Scientist: The target is the endoribonuclease YoeB, with this sequence: MSAWTLIYSRQAQKDAKKLASSGLKTKAQRLLDVISEDPFTTPPRYEKLVGDLAGCYSRRINIQHRLVYEVLPDQHVVHILRMWTHYE

The starting binder is an antibody Fv: VH: QVQLVQSGAEVKKPGASVKVSCKGSGYTFARYYMHWVRQAPGQRLEWIGEIEIRLRDTYYNQKFKGRVTLTVDISASTAYMELSSLRSEDTAVYYCARGNYRKGLIGAFDVWGQGTLVTVSS VL: DVVMTQSPLSLPVTPGEPASISCRSSQSVLYEGVINFLNWYLQKPGQSPQLLIYGASNRASGVPDRFSGSGSGTDFTLKISRVEAEDVGVYYCMQGLGLPDTFGQGTKVEIK

Where does it sit on the target?

Colleague: It covers a strand surface that includes target Ile7, Glu70, His79, Leu81 and Arg82, along with helix residues Arg10 and Gln11 and a loop carrying Leu53. Numbering runs sequentially along each chain, not by an antibody scheme. All structures and effects here are a structural model's predictions, plausible but unverified by measurement.

Scientist: The first trial puts phenylalanine in place of heavy-chain Tyr101 and serine in place of heavy-chain Lys103. The tyrosine rests on target His79, with a backbone hydrogen bond to Gln75, and the lysine grazes target Asp74. What is predicted for engagement?

Colleague: Probably no change, so the starting design remains the current lead. Phe101 touches target Leu72 and His79, while the bond to Gln75 goes, as does one from light-chain Gly96 to target Arg10. Gains and losses may roughly cancel.

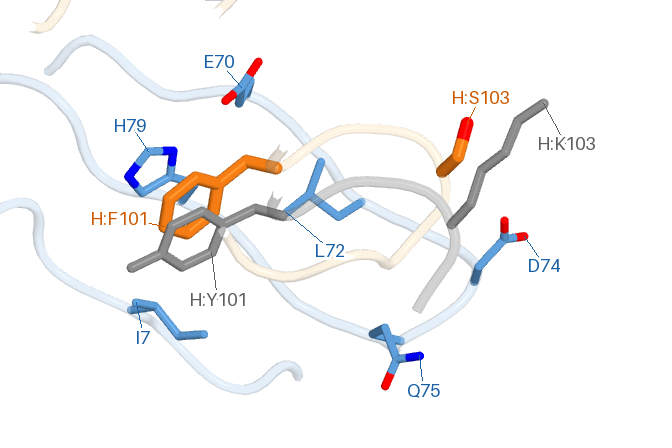
Phenylalanine in place of heavy-chain Tyr101 and serine in place of Lys103, near target Asp74, Gln75 and His79, with old side chains gray, new ones orange and target residues blue. Each close-up shows one of several predicted models, with close polar atoms joined by dashes; some don't hold up in repeat predictions, and the text doesn't count them.

Scientist: Heavy-chain Gly104 brushes target Asp74 and Gln75. With alanine in its place, is the variant expected to keep, gain or lose binding?

Colleague: It is likely to keep it, and the edit is not carried forward. Alanine only skims target Gln75, so its methyl group seems to add little.

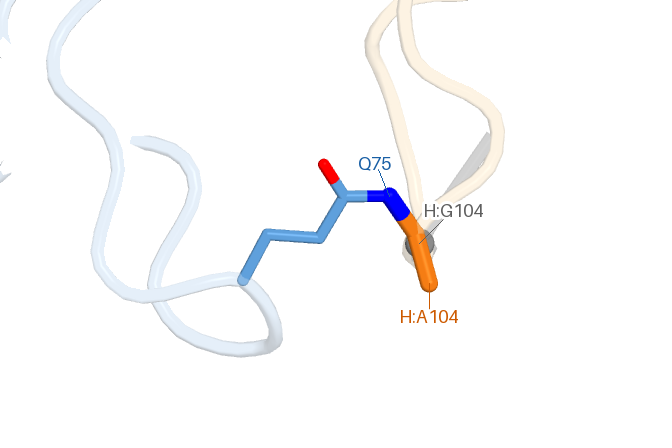
Alanine in place of heavy-chain Gly104, beside target Gln75.

Scientist: Heavy-chain Leu55 lies against target Leu53, Leu81 and Arg82. Summarise the consequence of aspartate in its place.

Colleague: Greatly reduced predicted binding, and leucine stays. The variant cannot be placed reliably on the target, so its contacts are unknown. Burying a charge beside two target leucines is probably costly, even with an arginine nearby.

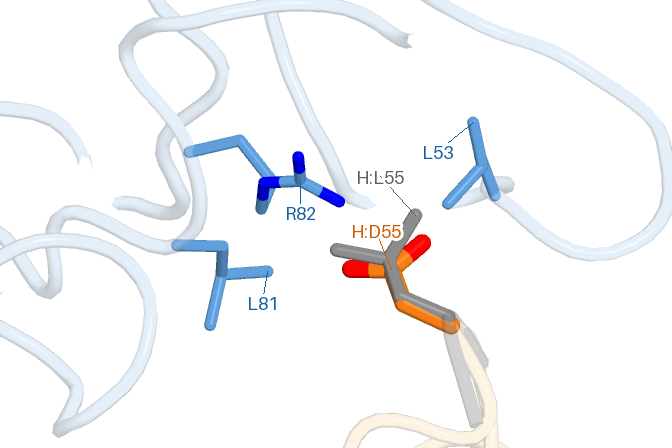
Aspartate in place of heavy-chain Leu55, overlaid on the earlier pose with target Leu53, Leu81 and Arg82.

Scientist: Next come asparagine in place of heavy-chain Arg54 and glutamate in place of heavy-chain Ile106. The arginine touches target Leu53 and Cys56 and forms a salt bridge with Glu70. The isoleucine meets target Ile7 and Gln75. Predict the effect on engagement.

Colleague: Probably much weaker engagement, and neither edit is kept. Again no dependable pose emerges. Removing a salt bridge or putting a charge beside target Ile7 could each hurt, but this trial cannot separate them.

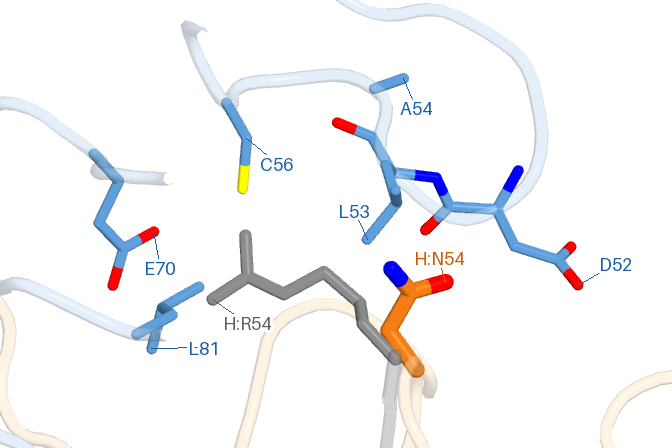
Asparagine in place of heavy-chain Arg54, overlaid on the earlier pose with target Leu53, Cys56 and Glu70.

Scientist: Now phenylalanine in place of heavy-chain Tyr101 comes with aspartate in place of heavy-chain Lys103. As before, the tyrosine contacts target His79 and Gln75, and the lysine just reaches Asp74. Is binding kept, gained or lost?

Colleague: It is predicted to gain, and this variant becomes the current lead. Phe101 sits against target Ile7 and His79, heavy-chain Arg54 picks up target Asp52, and Asp103 has no stable partner. Only position 103 differs from the first trial, which suggests that aspartate matters, at least alongside Phe101. Its contacts do not explain why.

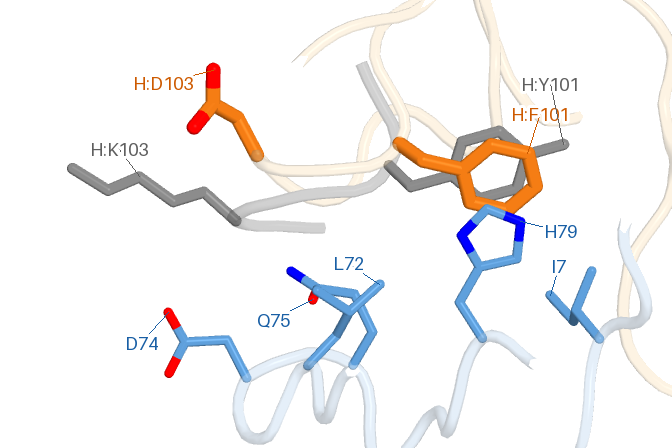
Phenylalanine in place of heavy-chain Tyr101 and aspartate in place of Lys103, near target Ile7, Asp74 and His79.

Scientist: Light-chain Glu32 makes no lasting contact with the target. Summarise the effect of asparagine in its place.

Colleague: Essentially unaltered binding is expected, so the current lead stands. Asparagine grazes target Leu6, probably too lightly to matter.

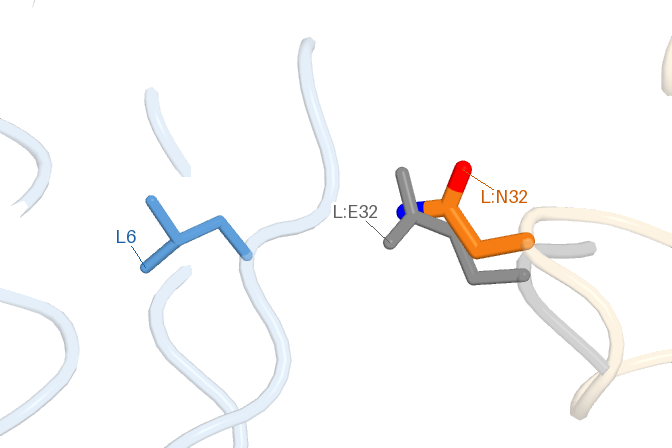
Asparagine in place of light-chain Glu32, beside target Leu6.

Scientist: Take glutamate in place of heavy-chain Asp57 and tyrosine in place of heavy-chain Arg102. The aspartate touches target Gln11 and forms a salt bridge with Arg82, while the arginine pairs with target Glu70. What happens to engagement?

Colleague: No real change is predicted, and neither edit is adopted. Glu57 preserves both contacts, and Tyr102 hydrogen-bonds to target Glu70 and leans on Leu72. Among other shifts, heavy-chain Asp103 comes near the like-charged target Asp74. Each replacement plausibly covers much of its predecessor's role.

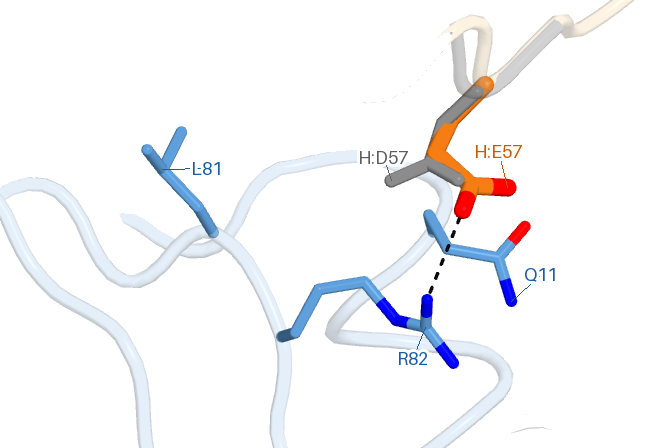
Glutamate in place of heavy-chain Asp57, with target Gln11, Leu81 and Arg82.

Scientist: What about phenylalanine in place of heavy-chain Leu55, which rests on target Leu53, Leu81 and Arg82? Should binding hold, rise or fall?

Colleague: It is predicted to rise greatly, and the edit joins the current lead. The ring keeps those partners and also reaches target Val68, while heavy-chain Tyr59 gains a hydrogen bond to target Gln11. A larger nonpolar side chain seems to fill this hydrophobic patch better, which also fits aspartate's poor showing.

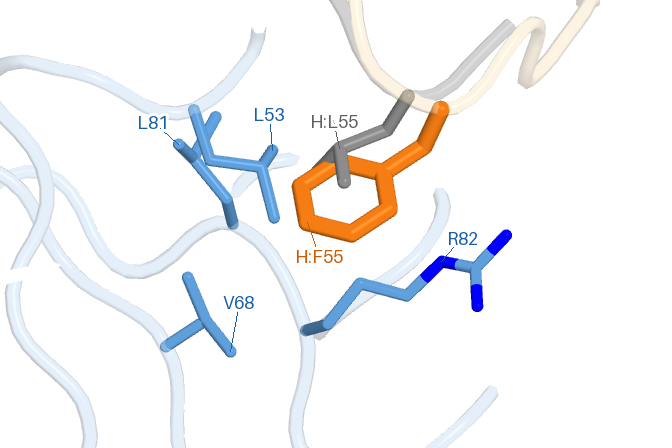
Phenylalanine in place of heavy-chain Leu55, among target Leu53, Val68, Leu81 and Arg82.

Scientist: Summarise the consequence of leucine in place of heavy-chain Asp57, the neighbour of target Gln11 and salt-bridge partner of Arg82.

Colleague: Sharply reduced binding in the model, so aspartate stays. Leucine touches both residues but cannot form the bridge, and heavy-chain Tyr59 loses its hold on target Gln11. Since the glutamate-bearing variant holds level, negative charge appears to be what counts.

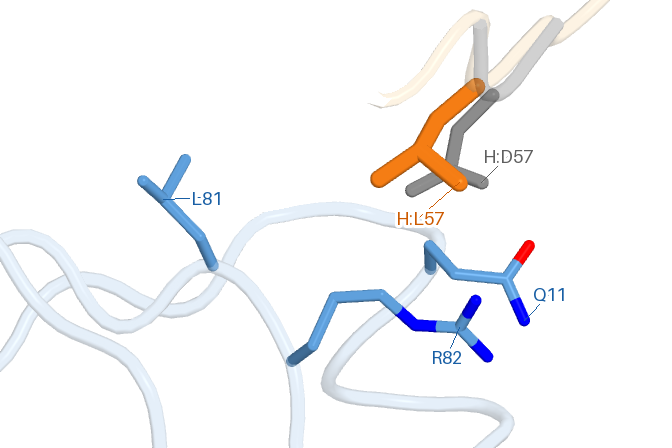
Leucine in place of heavy-chain Asp57, with target Gln11, Leu81 and Arg82.

Scientist: Next are alanine in place of heavy-chain Tyr33, which leans on target His79, and leucine in place of heavy-chain Phe55, which contacts target Leu53, Val68, Leu81 and Arg82. Predict the consequence.

Colleague: Probably far weaker engagement, and both edits are dropped. Ala33 has no consistent contact, and Leu55 loses target Val68 and Leu81 while meeting Tyr87. Undoing the phenylalanine could account for much of the fall, so the alanine's share is uncertain.

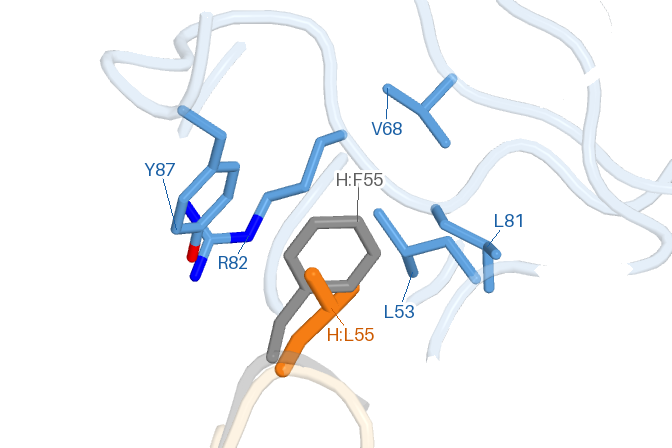
Leucine in place of heavy-chain Phe55, with target Leu53, Val68, Leu81, Arg82 and Tyr87.

Scientist: Heavy-chain Phe101 lies against target Ile7 and His79. With threonine in its place, does the variant keep, gain or lose binding?

Colleague: It is expected to lose a great deal, so phenylalanine remains. Threonine only brushes target Glu70, Leu72 and His79, and no longer meets Ile7. It is probably too short to cover a surface that tyrosine and phenylalanine both reach.

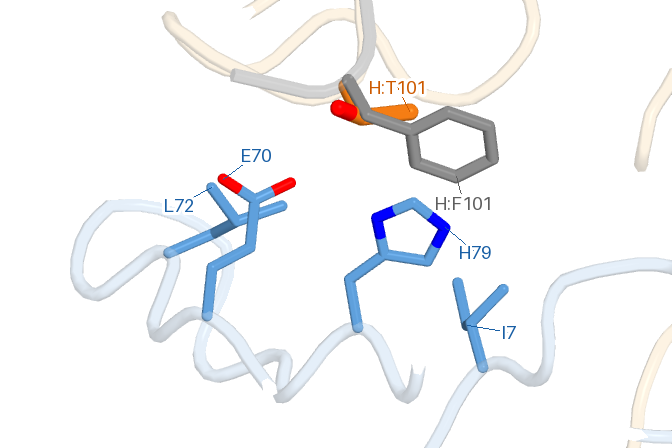
Threonine in place of heavy-chain Phe101, near target Ile7, Glu70, Leu72 and His79.

Scientist: Summarise the effect of arginine in place of heavy-chain Asp57, which still touches target Gln11 and pairs with Arg82.

Colleague: Much reduced predicted binding, leaving the current lead unchanged. Arginine hydrogen-bonds to target Gln11, but the salt bridge is gone and heavy-chain Phe55 slips off target Val68. A positive charge near target Arg82 is presumably repelled, and the new hydrogen bonds seem unable to compensate.

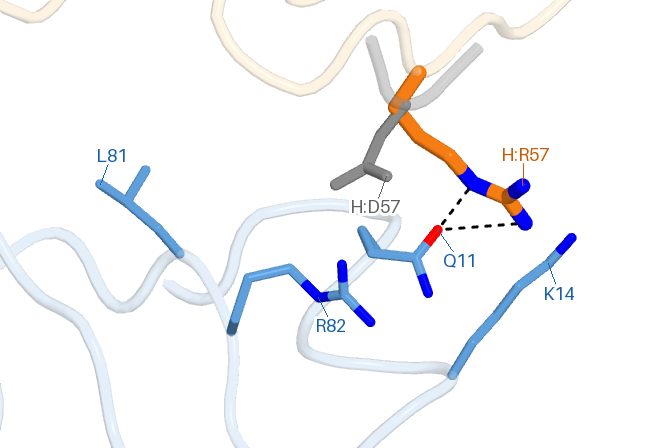
Arginine in place of heavy-chain Asp57, with target Gln11, Lys14 and Arg82.

Scientist: Now leucine in place of heavy-chain Phe55 comes with methionine in place of light-chain Tyr31. The phenylalanine occupies the patch around target Val68. The tyrosine lies along target Thr5, Leu6 and Ile7 and hydrogen-bonds to the Leu6 backbone. What is the prediction?

Colleague: Probably much weaker engagement, so neither edit is retained. Leu55 gives up target Val68, though its backbone bonds to Arg82, and Met31 holds only target Ile7. Both edits shed contacts, so the loss cannot be assigned to methionine alone.

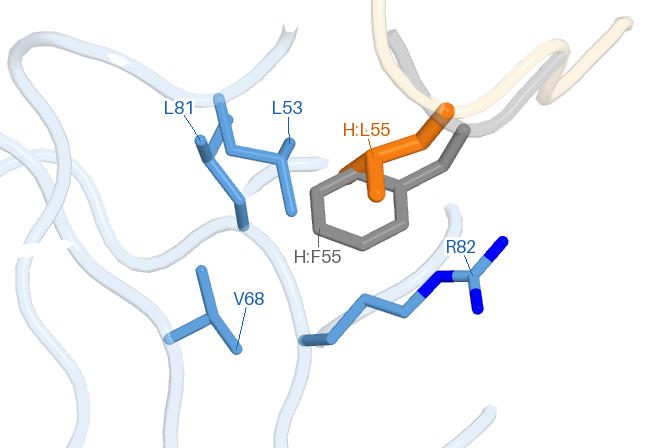
Leucine in place of heavy-chain Phe55, among target Leu53, Val68, Leu81 and Arg82.

Scientist: Heavy-chain Arg54 touches target Leu53 and Cys56 and bridges to Glu70. Would isoleucine in its place keep, gain or lose binding?

Colleague: A loss is predicted, clear though not drastic, and arginine stays. Isoleucine retains only target Leu53, and heavy-chain Phe55 loses target Leu81. Arginine's reach and charge probably both contribute.

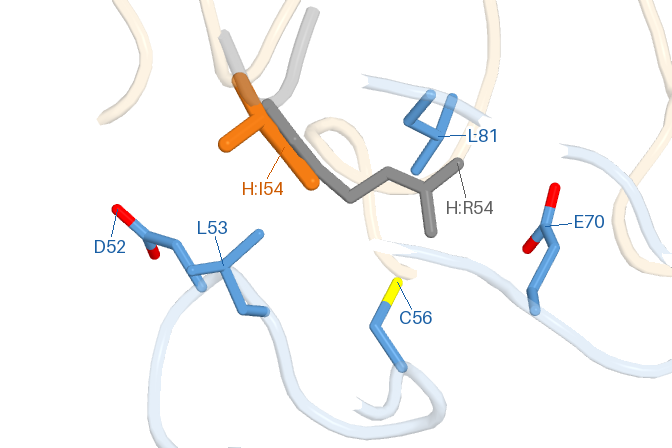
Isoleucine in place of heavy-chain Arg54, near target Leu53, Cys56 and Glu70.

Scientist: Summarise the consequence of arginine in place of heavy-chain Tyr33, which rests on target His79.

Colleague: Greatly reduced binding is expected, and the edit is set aside. Arginine merely skims target Ser9 and His79, while heavy-chain Glu52, Arg54 and Phe55 lose contact with target Leu81, Cys56 and Val68, respectively. The flat ring may both suit the histidine and help seat the neighbouring loop.

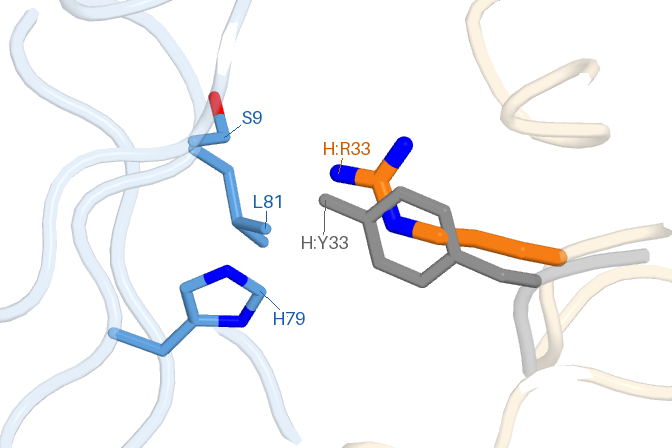
Arginine in place of heavy-chain Tyr33, near target Ser9, His79 and Leu81.

Scientist: Which design is best overall?

Colleague: The one with heavy-chain Phe55, Phe101 and Asp103. It is predicted to bind far better than the start, with a confidently modelled interface. Its sequence is: VH: QVQLVQSGAEVKKPGASVKVSCKGSGYTFARYYMHWVRQAPGQRLEWIGEIEIRFRDTYYNQKFKGRVTLTVDISASTAYMELSSLRSEDTAVYYCARGNFRDGLIGAFDVWGQGTLVTVSS VL: DVVMTQSPLSLPVTPGEPASISCRSSQSVLYEGVINFLNWYLQKPGQSPQLLIYGASNRASGVPDRFSGSGSGTDFTLKISRVEAEDVGVYYCMQGLGLPDTFGQGTKVEIK

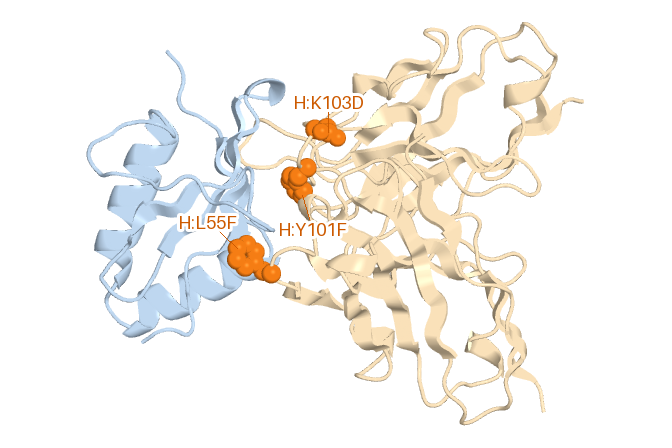
The whole final complex, with the target pale blue, the binder pale orange and side chains that differ from the start as orange spheres.

Scientist: What does this target want from a binder?

Colleague: The predictions favor hydrophobic packing flanked by matched charges. On the heavy chain, that means phenylalanine at 55 against target Leu53, Val68 and Leu81, an acidic residue at 57 facing target Arg82, and arginine at 54 reaching target Glu70. They also favor aromatic rings at heavy-chain 33 and 101 against target His79, with aspartate at heavy-chain 103 for reasons the contacts leave open.

In the modelled complex, light-chain Tyr31 and heavy-chain Ile106 cover target Ile7, while heavy-chain Glu50 and light-chain Asp101 pair with target Arg10, though no trial isolates these. The things to avoid on the heavy chain are a smaller or acidic residue at 55, a nonpolar or positive one at 57, isoleucine at 54, and giving up the rings at 33 or 101.